# Editing a minibinder against a peptidyl-prolyl cis-trans isomerase

The binder covers a surface of exposed aromatic rings and charged side chains on a peptidyl-prolyl cis-trans isomerase from a Nitrospirota bacterium. All structures and binding outcomes here are computed predictions, not measurements.

Target sequence: MTLFDRLPWFAPLFLGAIFFSASTVSSAPADKTNSPSSSKPDKLEPSSSHEPGKSIVIETDRGRFTINVFPDAAPKTVARFTELMKKGFYNGLTFHRIAQKFLIQGGDPSGDGTGGSGQKIQAEFNEKKHMTGTVGMARTREPDSADSQFYICLEPQPFLDGKYTVFGQVTEGLEVLPKIQEHDVIRRMAVRTSSTATPSPPTP

Starting binder, 81 residues: MKEVTLELTEEQVEILKEAMKNPKPLDGNAPSELLVALSKIDPKIGSFIHDLLYDPNKEPEIVEEKKEGDKVIVKVREKEN

Predicted structure:
């Protein structure tokens, strides 16, 4: 049994310049970048353009972004992701893996790709394509092994289509994704509320 | 698709061989970059190599490996049992 994403701490492989020829089946490896960061200003935005309960705001020190989830496409995954979010499980976890021009990955309480919440989710492979900002569940080689770790695509990744549970799409703050660096912290993850909320007076 | 012939650098061959030996899906950036690059050439090739490496019911093998100038030509398929 292999765990999904595990980062070795020793020196990574280095890449030369990368270019592709349309006439070849060759490629060079890509660069690796890491940098820690943490802090985020505000949280809930009033907005009438998103359905309540289907949008999740993630706050990081690099900015905030919003994920629209797909409960019809991945009902068990969305339910579990939302449950963990409402418990505060994701708050303080990191984006422990950054793969440039591919994806960012986070949601591991161990911070090294080996951990999870302790409850696996049945695979919900579906017809959603992996595009820029597509959100899916990390897993081991076992199809039914997703737990709490998720990834967000930085570019289209069609070779993942139908092989991972896609459960969401970044709809706002796409420009934040390439700024995220290794070990950046999820300061808060929360359901986006509508603009109809009435603010309460402050209490002492 | 039963097999594929790839034109790789020596470094990419070593990345492929290491991923075959220790197949952890999306483990580290080097195997991911190889898969992304193969997929940009042809998504079916990226998908095929992804499954050879990470489908637990498959075992990849390199059945030909030949240096051709600055590149290495490798033929990769599912190992038969």
């Amino acid at each position: 049994m292999t765990l999904f994403d595990r980062l070795p701490w020793f020196a990574p492989l280095f890449l030369g310049a990368i270019f592709f020829s349309a006439s070849t089946v060759s490629s060079a490896p890509a660069d690796k970048t890491n940098s820690p960061s943490s802090s985020k200003p505000d949280k809930l935005e009033p907005s009438s353009s998103h359905e309540p309960g289907k949008s999740i705001v993630i706050e990081t020190d690099r900015g905030r972004f919003t994920i629209n989830v797909f409960p019809d496409a991945a009902p068990k995954t969305v339910a579990r992701f939302t449950e963990l979010m409402k418990k505060g499980f994701y708050n303080g976890l990191t984006f422990h893996r950054i793969a440039q021009k591919f994806l960012i990955q986070g949601g591991d309480p161990s911070g090294d790709g080996t951990g999870g919440s302790g409850q696996k989710i049945q695979a919900e492979f579906n017809e959603k394509k992996h595009m820029t900002g597509t959100v899916g569940m990390a897993r081991t080689r076992e199809p039914d092994s997703a737990d709490s770790q998720f990834y967000i695509c930085l570019e289209p990744q069609p070779f993942l289509d139908g092989k991972y549970t896609v459960f969401g799409q970044v709809t706002e703050g796409l420009e934040v994704l390439p700024k995220i660096q290794e070990h950046d912290v999820i300061r808060r993850m929360a359901v986006r509320t509508s603009s109809t909320a009435t603010p309460s007076p402050p209490t002492p | 698709m039963k097999e594929v012939t790839l034109e790789l650098t020596e470094e990419q061959v070593e990345i492929l061989k290491e991923a075959m030996k220790n197949p952890k899906p999306l483990d580290g950036n080097a195997p991911s970059e190889l898969l992304v690059a193969l997929s940009k050439i042809d998504p079916k090739i990226g998908s095929f190599i992804h499954d050879l490496l990470y489908d637990p019911n498959k075992e990849p093998e390199i059945v030909e490996e030949k240096k051709e100038g600055d590149k290495v030509i490798v033929k990769v398929r599912e190992k038969e049992n």

The binder's second helix lays L35, V36 and S39 against target F159, while its third helix reaches target P158, K163 and Y164. Binder L26 rests on target F102, and backbone atoms in the binder's loops hydrogen-bond to target R97 and R141. Each mutant is made from and compared with the current lead, the best design so far.

## S39V

The predicted effect of S39V is strongly negative. In the second helix, both serine and valine contact target F159, but the binder shifts: its K40 loses a salt bridge to target E155, and its P43 leaves target P158. Valine's branched side chain may be too bulky for this close approach.

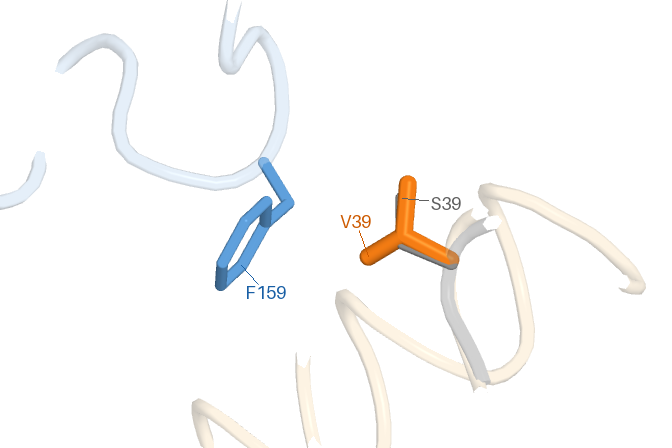
S39V beside target F159, with the old binder laid onto the new pose, the old side chain gray, the new orange and the target blue. Throughout, dashed lines are the polar contacts of just the one model drawn; the discussion ignores those that don't recur across predictions.

## L6Q

L6Q is expected to reduce affinity sharply. Neither side chain keeps contact with the target from this first-strand position, yet the binder docks differently. The contacts do not explain the loss, though a polar glutamine could disturb the binder's own packing.

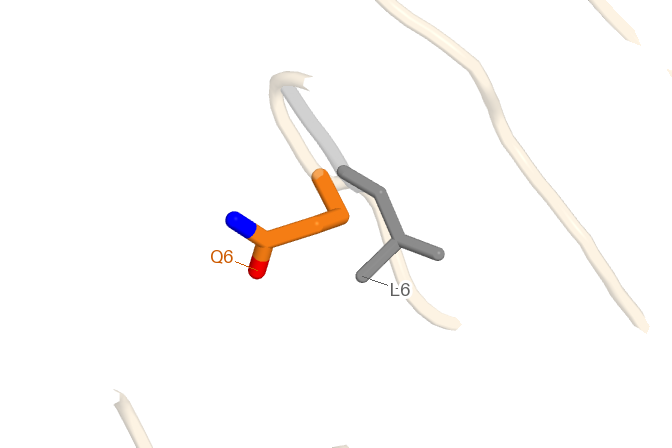
L6Q, with the old binder superimposed on the new pose and no target residue close enough to draw.

## P43K

For P43K, in the third helix, the predicted effect is large and negative. Lysine retains proline's contact with target P158 and adds a salt bridge to target D161, but the binder adopts a different pose. The new charge pair apparently cannot compensate for the rearrangement.

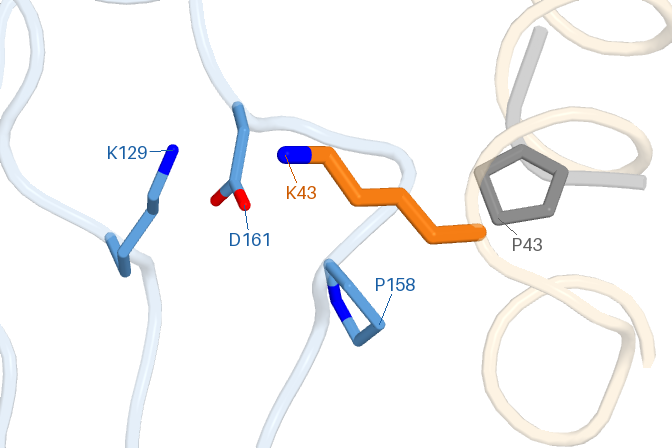
P43K with target K129, P158 and D161.

## E7L/E33Y

E7L/E33Y is expected to enhance affinity, and this mutant becomes the current lead. Neither glutamate has a steady partner on the target. After a shift in pose, first-strand L7 grazes target I18 and F20, while second-helix Y33 lies against target A99 and hydrogen-bonds to the backbone of target Q100. Tyrosine plausibly suits this spot by combining a broad ring with a hydroxyl, but the gain belongs to the pair.

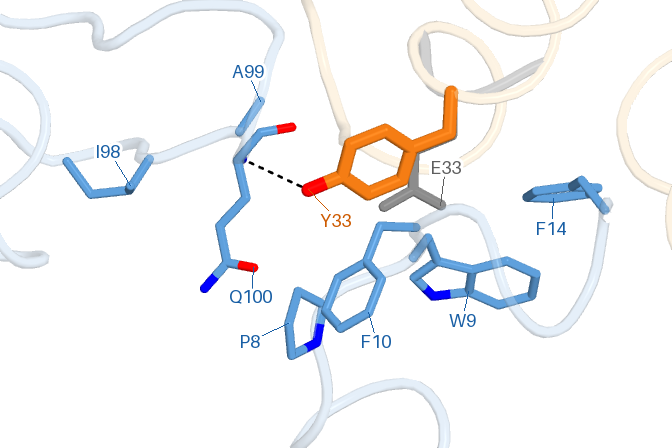
E33Y with target residues including I98, A99 and Q100, the old binder overlaid on the new pose.

## N29R/S39K

Together, N29R/S39K have a strongly negative predicted effect. In the current lead, second-helix N29 hydrogen-bonds to target R97 and the backbone of target I98 and touches target A99, while binder S39 meets target F159. The mutant cannot be placed reliably. Long, positive side chains may crowd both sites, and arginine could repel target R97.

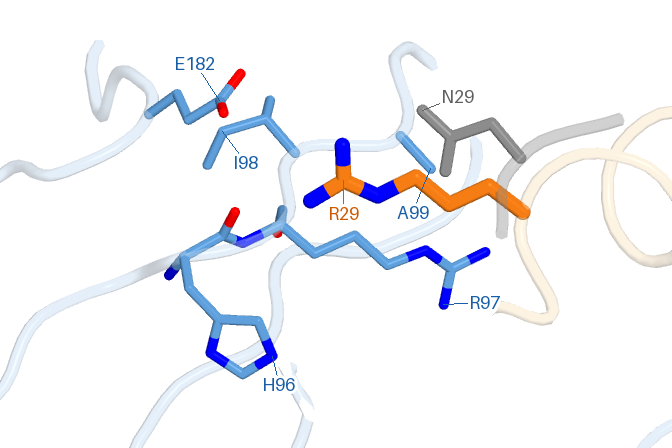
N29R, laid onto the earlier pose, near target residues including R97, I98 and A99.

## N29H/L35I

A large drop in affinity is expected from N29H/L35I. In the second helix, I35 keeps leucine's contact with target F159. Binder H29 still touches target A99 but loses asparagine's hydrogen bonds to target R97 and I98. Those bonds may matter more than the contact that binder P56 gains with target R141 as the pose shifts.

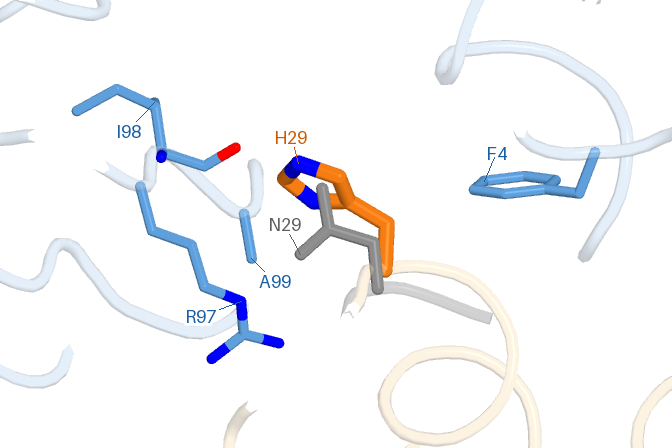
N29H with target F4, R97, I98 and A99.

## M1F/L53H

M1F/L53H is expected to reduce affinity greatly. Binder M1, at the chain's start, has no steady target contact, while third-helix L53 hydrogen-bonds through its backbone to target R141. The mutant's pose is too uncertain to show what becomes of that bond or which edit is responsible.

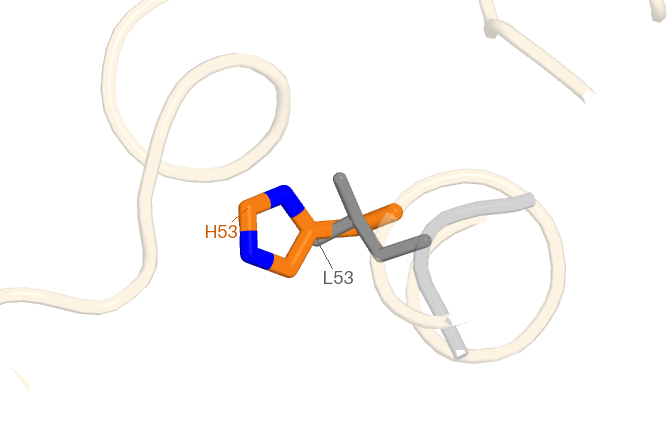
L53H, with no target residue near enough to draw.

## L6W

The predicted effect of L6W is strongly negative. Leucine has no lasting target contact here, and tryptophan yields no dependable pose. Since both a polar and a bulky aromatic replacement fare badly, binder L6 may support the fold through its size as well as its hydrophobicity.

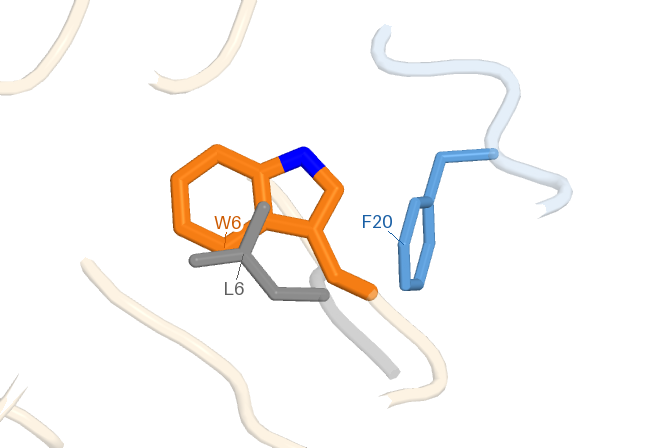
L6W, laid onto the earlier pose, near target F20.

## K40L

K40L is expected to reduce affinity substantially. Lysine in the second helix forms a salt bridge with target E155, whereas uncharged leucine finds no steady partner. The pose shifts, and binder N29 loses its hydrogen bond to the backbone of target I98. The charge pair probably helps hold the helix in position.

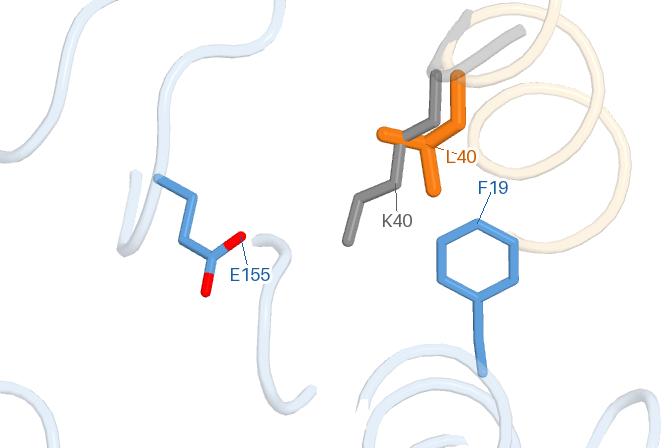
K40L with target F19 and E155.

## L26G/N29P

With L26G/N29P, the predicted effect is negative. Glycine keeps the loop's backbone hydrogen bond to target R97 but gives up leucine's contacts with target F102, Y151 and Y164. In the shifted pose, proline meets target W9 and loses asparagine's contacts with target R97, I98 and A99. Either the lost nonpolar packing or the lost hydrogen bonding could account for the decline.

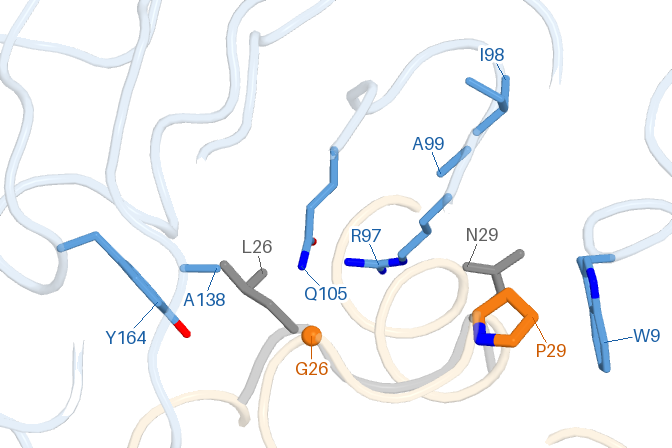
L26G/N29P with target residues including W9, R97, I98, A99 and Y164.

## N29Q/Y33W

Affinity is expected to fall steeply with N29Q/Y33W. Binder Q29 holds none of asparagine's contacts, and W33 settles against target F10 in place of A99 and Q100. As the pose shifts, binder G28 also loses its backbone bond to target R97. Both edits look conservative, but glutamine's extra length and tryptophan's larger ring, which lacks a hydroxyl, may spoil the hydrogen-bond geometry.

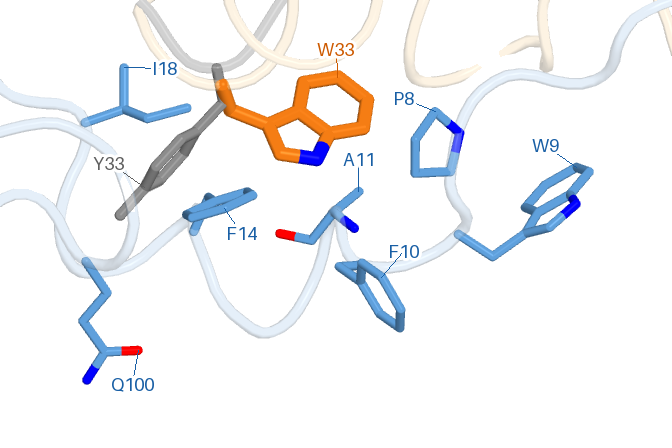
Y33W with target residues including W9, F10 and Q100.

## D27K

The predicted effect of D27K is positive, so it joins E7L/E33Y in the current lead. Aspartate in this loop only brushes target R97, and lysine lightly touches target R97, G113 and T114. The pose shifts, bringing binder L26 against target A138 as well. The benefit may therefore come from better seating of the neighboring leucine. Charge alone would suggest the opposite outcome beside an arginine.

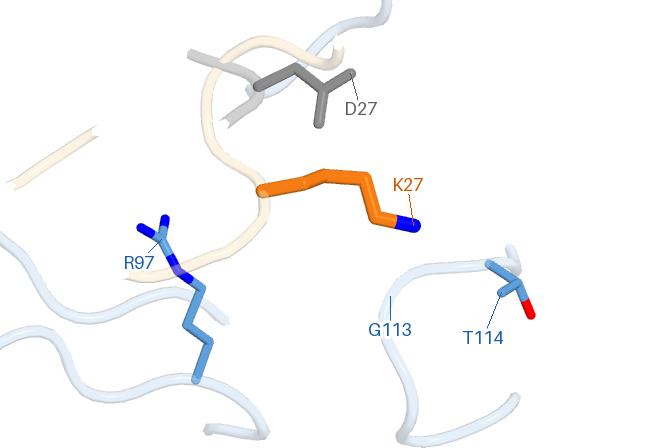
D27K with target R97, G113 and T114.

## P25K

P25K is expected to reduce affinity. Proline in this loop rests against target T140 and R141, while lysine keeps no stable contact and the binder docks differently. Proline's ring probably supplies both a compact contact surface and a restraint on the loop.

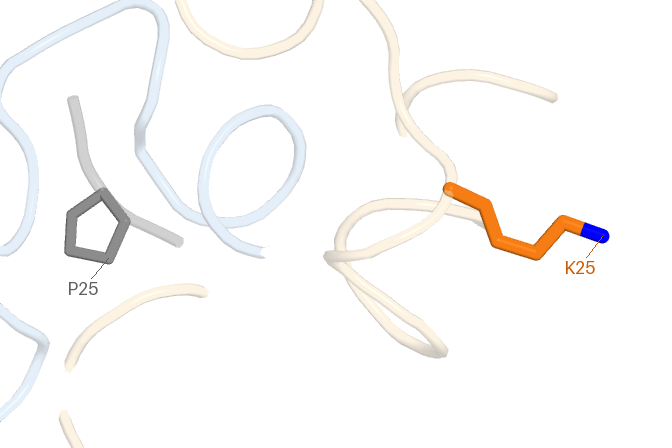
P25K, with the old binder overlaid on the new pose and no target residue close enough to draw.

## L7E/A37G

The predicted effect of L7E/A37G is roughly neutral, and the current lead stays. Binder position 7 trades target L13 for F14 as the pose shifts. In the second helix, G37 skims target L13, where alanine has no steady contact. Restoring glutamate with little cost hints that Y33 contributes more to the earlier gain than L7, though A37G clouds the comparison.

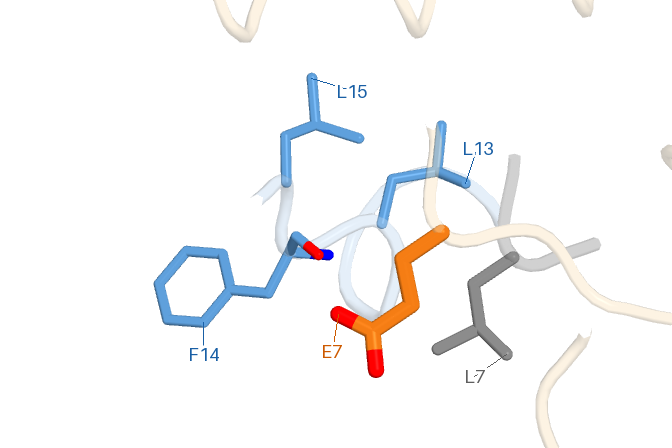
L7E with target L13, F14 and L15.

## K27D/D55S

K27D/D55S has a negative predicted effect. The restored aspartate keeps only a faint contact with target R97, the pose shifts, and binder L26 leaves target A138. In another loop, S55 merely grazes target R141, losing the backbone hydrogen bond of binder D55. This fits the idea that K27 helps seat L26, although either edit could contribute.

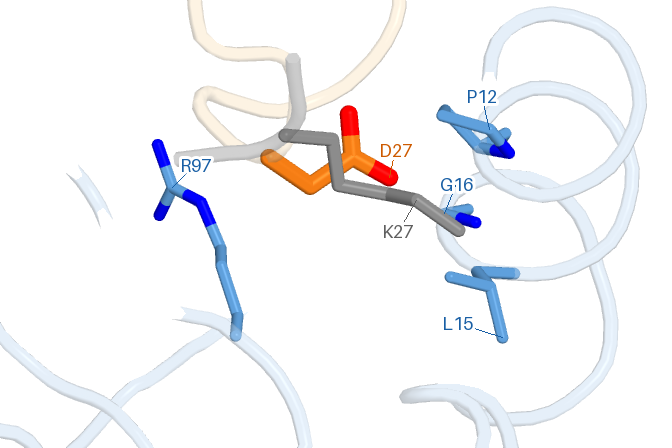
K27D with target P12, L15, G16 and R97, the old binder laid onto the new pose.

## L7A/L26I

L7A/L26I is expected to reduce affinity severely. Alanine loses leucine's contact with target L13. Isoleucine loses both the backbone bond to target R97 and the packing against target F102, A138, Y151 and Y164, while binder Y33 picks up target F14 in the shifted pose. Branching next to the backbone may keep isoleucine out of the pocket, but its effect is not isolated.

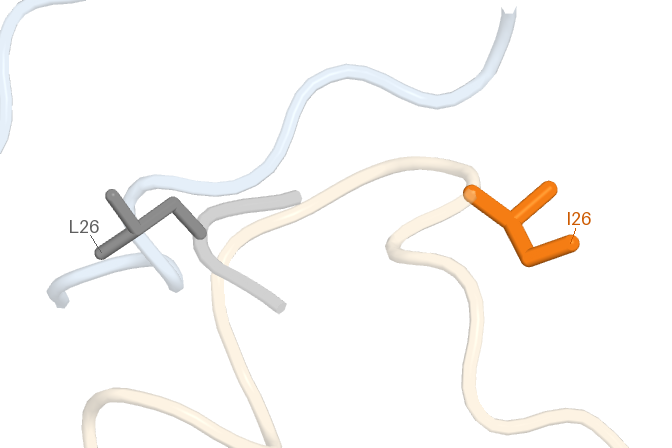
L26I, with the old binder superimposed on the new pose and no target residue near enough to draw.

## E7L/D27K/E33Y

The best design overall carries E7L/D27K/E33Y. Its modelled interface is confident, and its predicted binding is far better than that of the starting binder.

Final sequence: MKEVTLLLTEEQVEILKEAMKNPKPLKGNAPSYLLVALSKIDPKIGSFIHDLLYDPNKEPEIVEEKKEGDKVIVKVREKEN

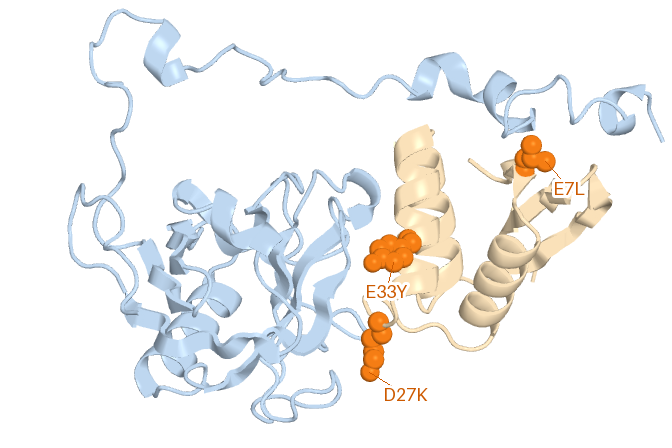
The final complex, with the target pale blue, the binder pale orange and the E7L/D27K/E33Y side chains as orange spheres.

## What this target wants from a binder

The predictions favor leucine at binder position 26, seated among target F102, A138, Y151 and Y164, with proline at 25 and lysine at 27. In the binder's second helix, they favor a short hydrogen-bonding asparagine at 29 and tyrosine at 33, facing target R97 to Q100, although the evidence for 26, 29 and 33 comes from paired edits. They also favor a small serine at 39 against target F159 and a positive lysine at 40 opposite target E155.

The modelled interface also includes binder V36 against target F102 and F159, binder S47, H50 and D51 around target K163, and backbone hydrogen bonds to target R97 and R141. Those helix side chains go unedited, so their best identities remain open.

The predictions argue against replacing binder P25 or P43 with lysine, removing the charge at 40, or disturbing L6 despite its lack of steady target contact. They also counsel caution with seemingly mild swaps at 26, 29, 33 and 39, where exact shape appears to matter.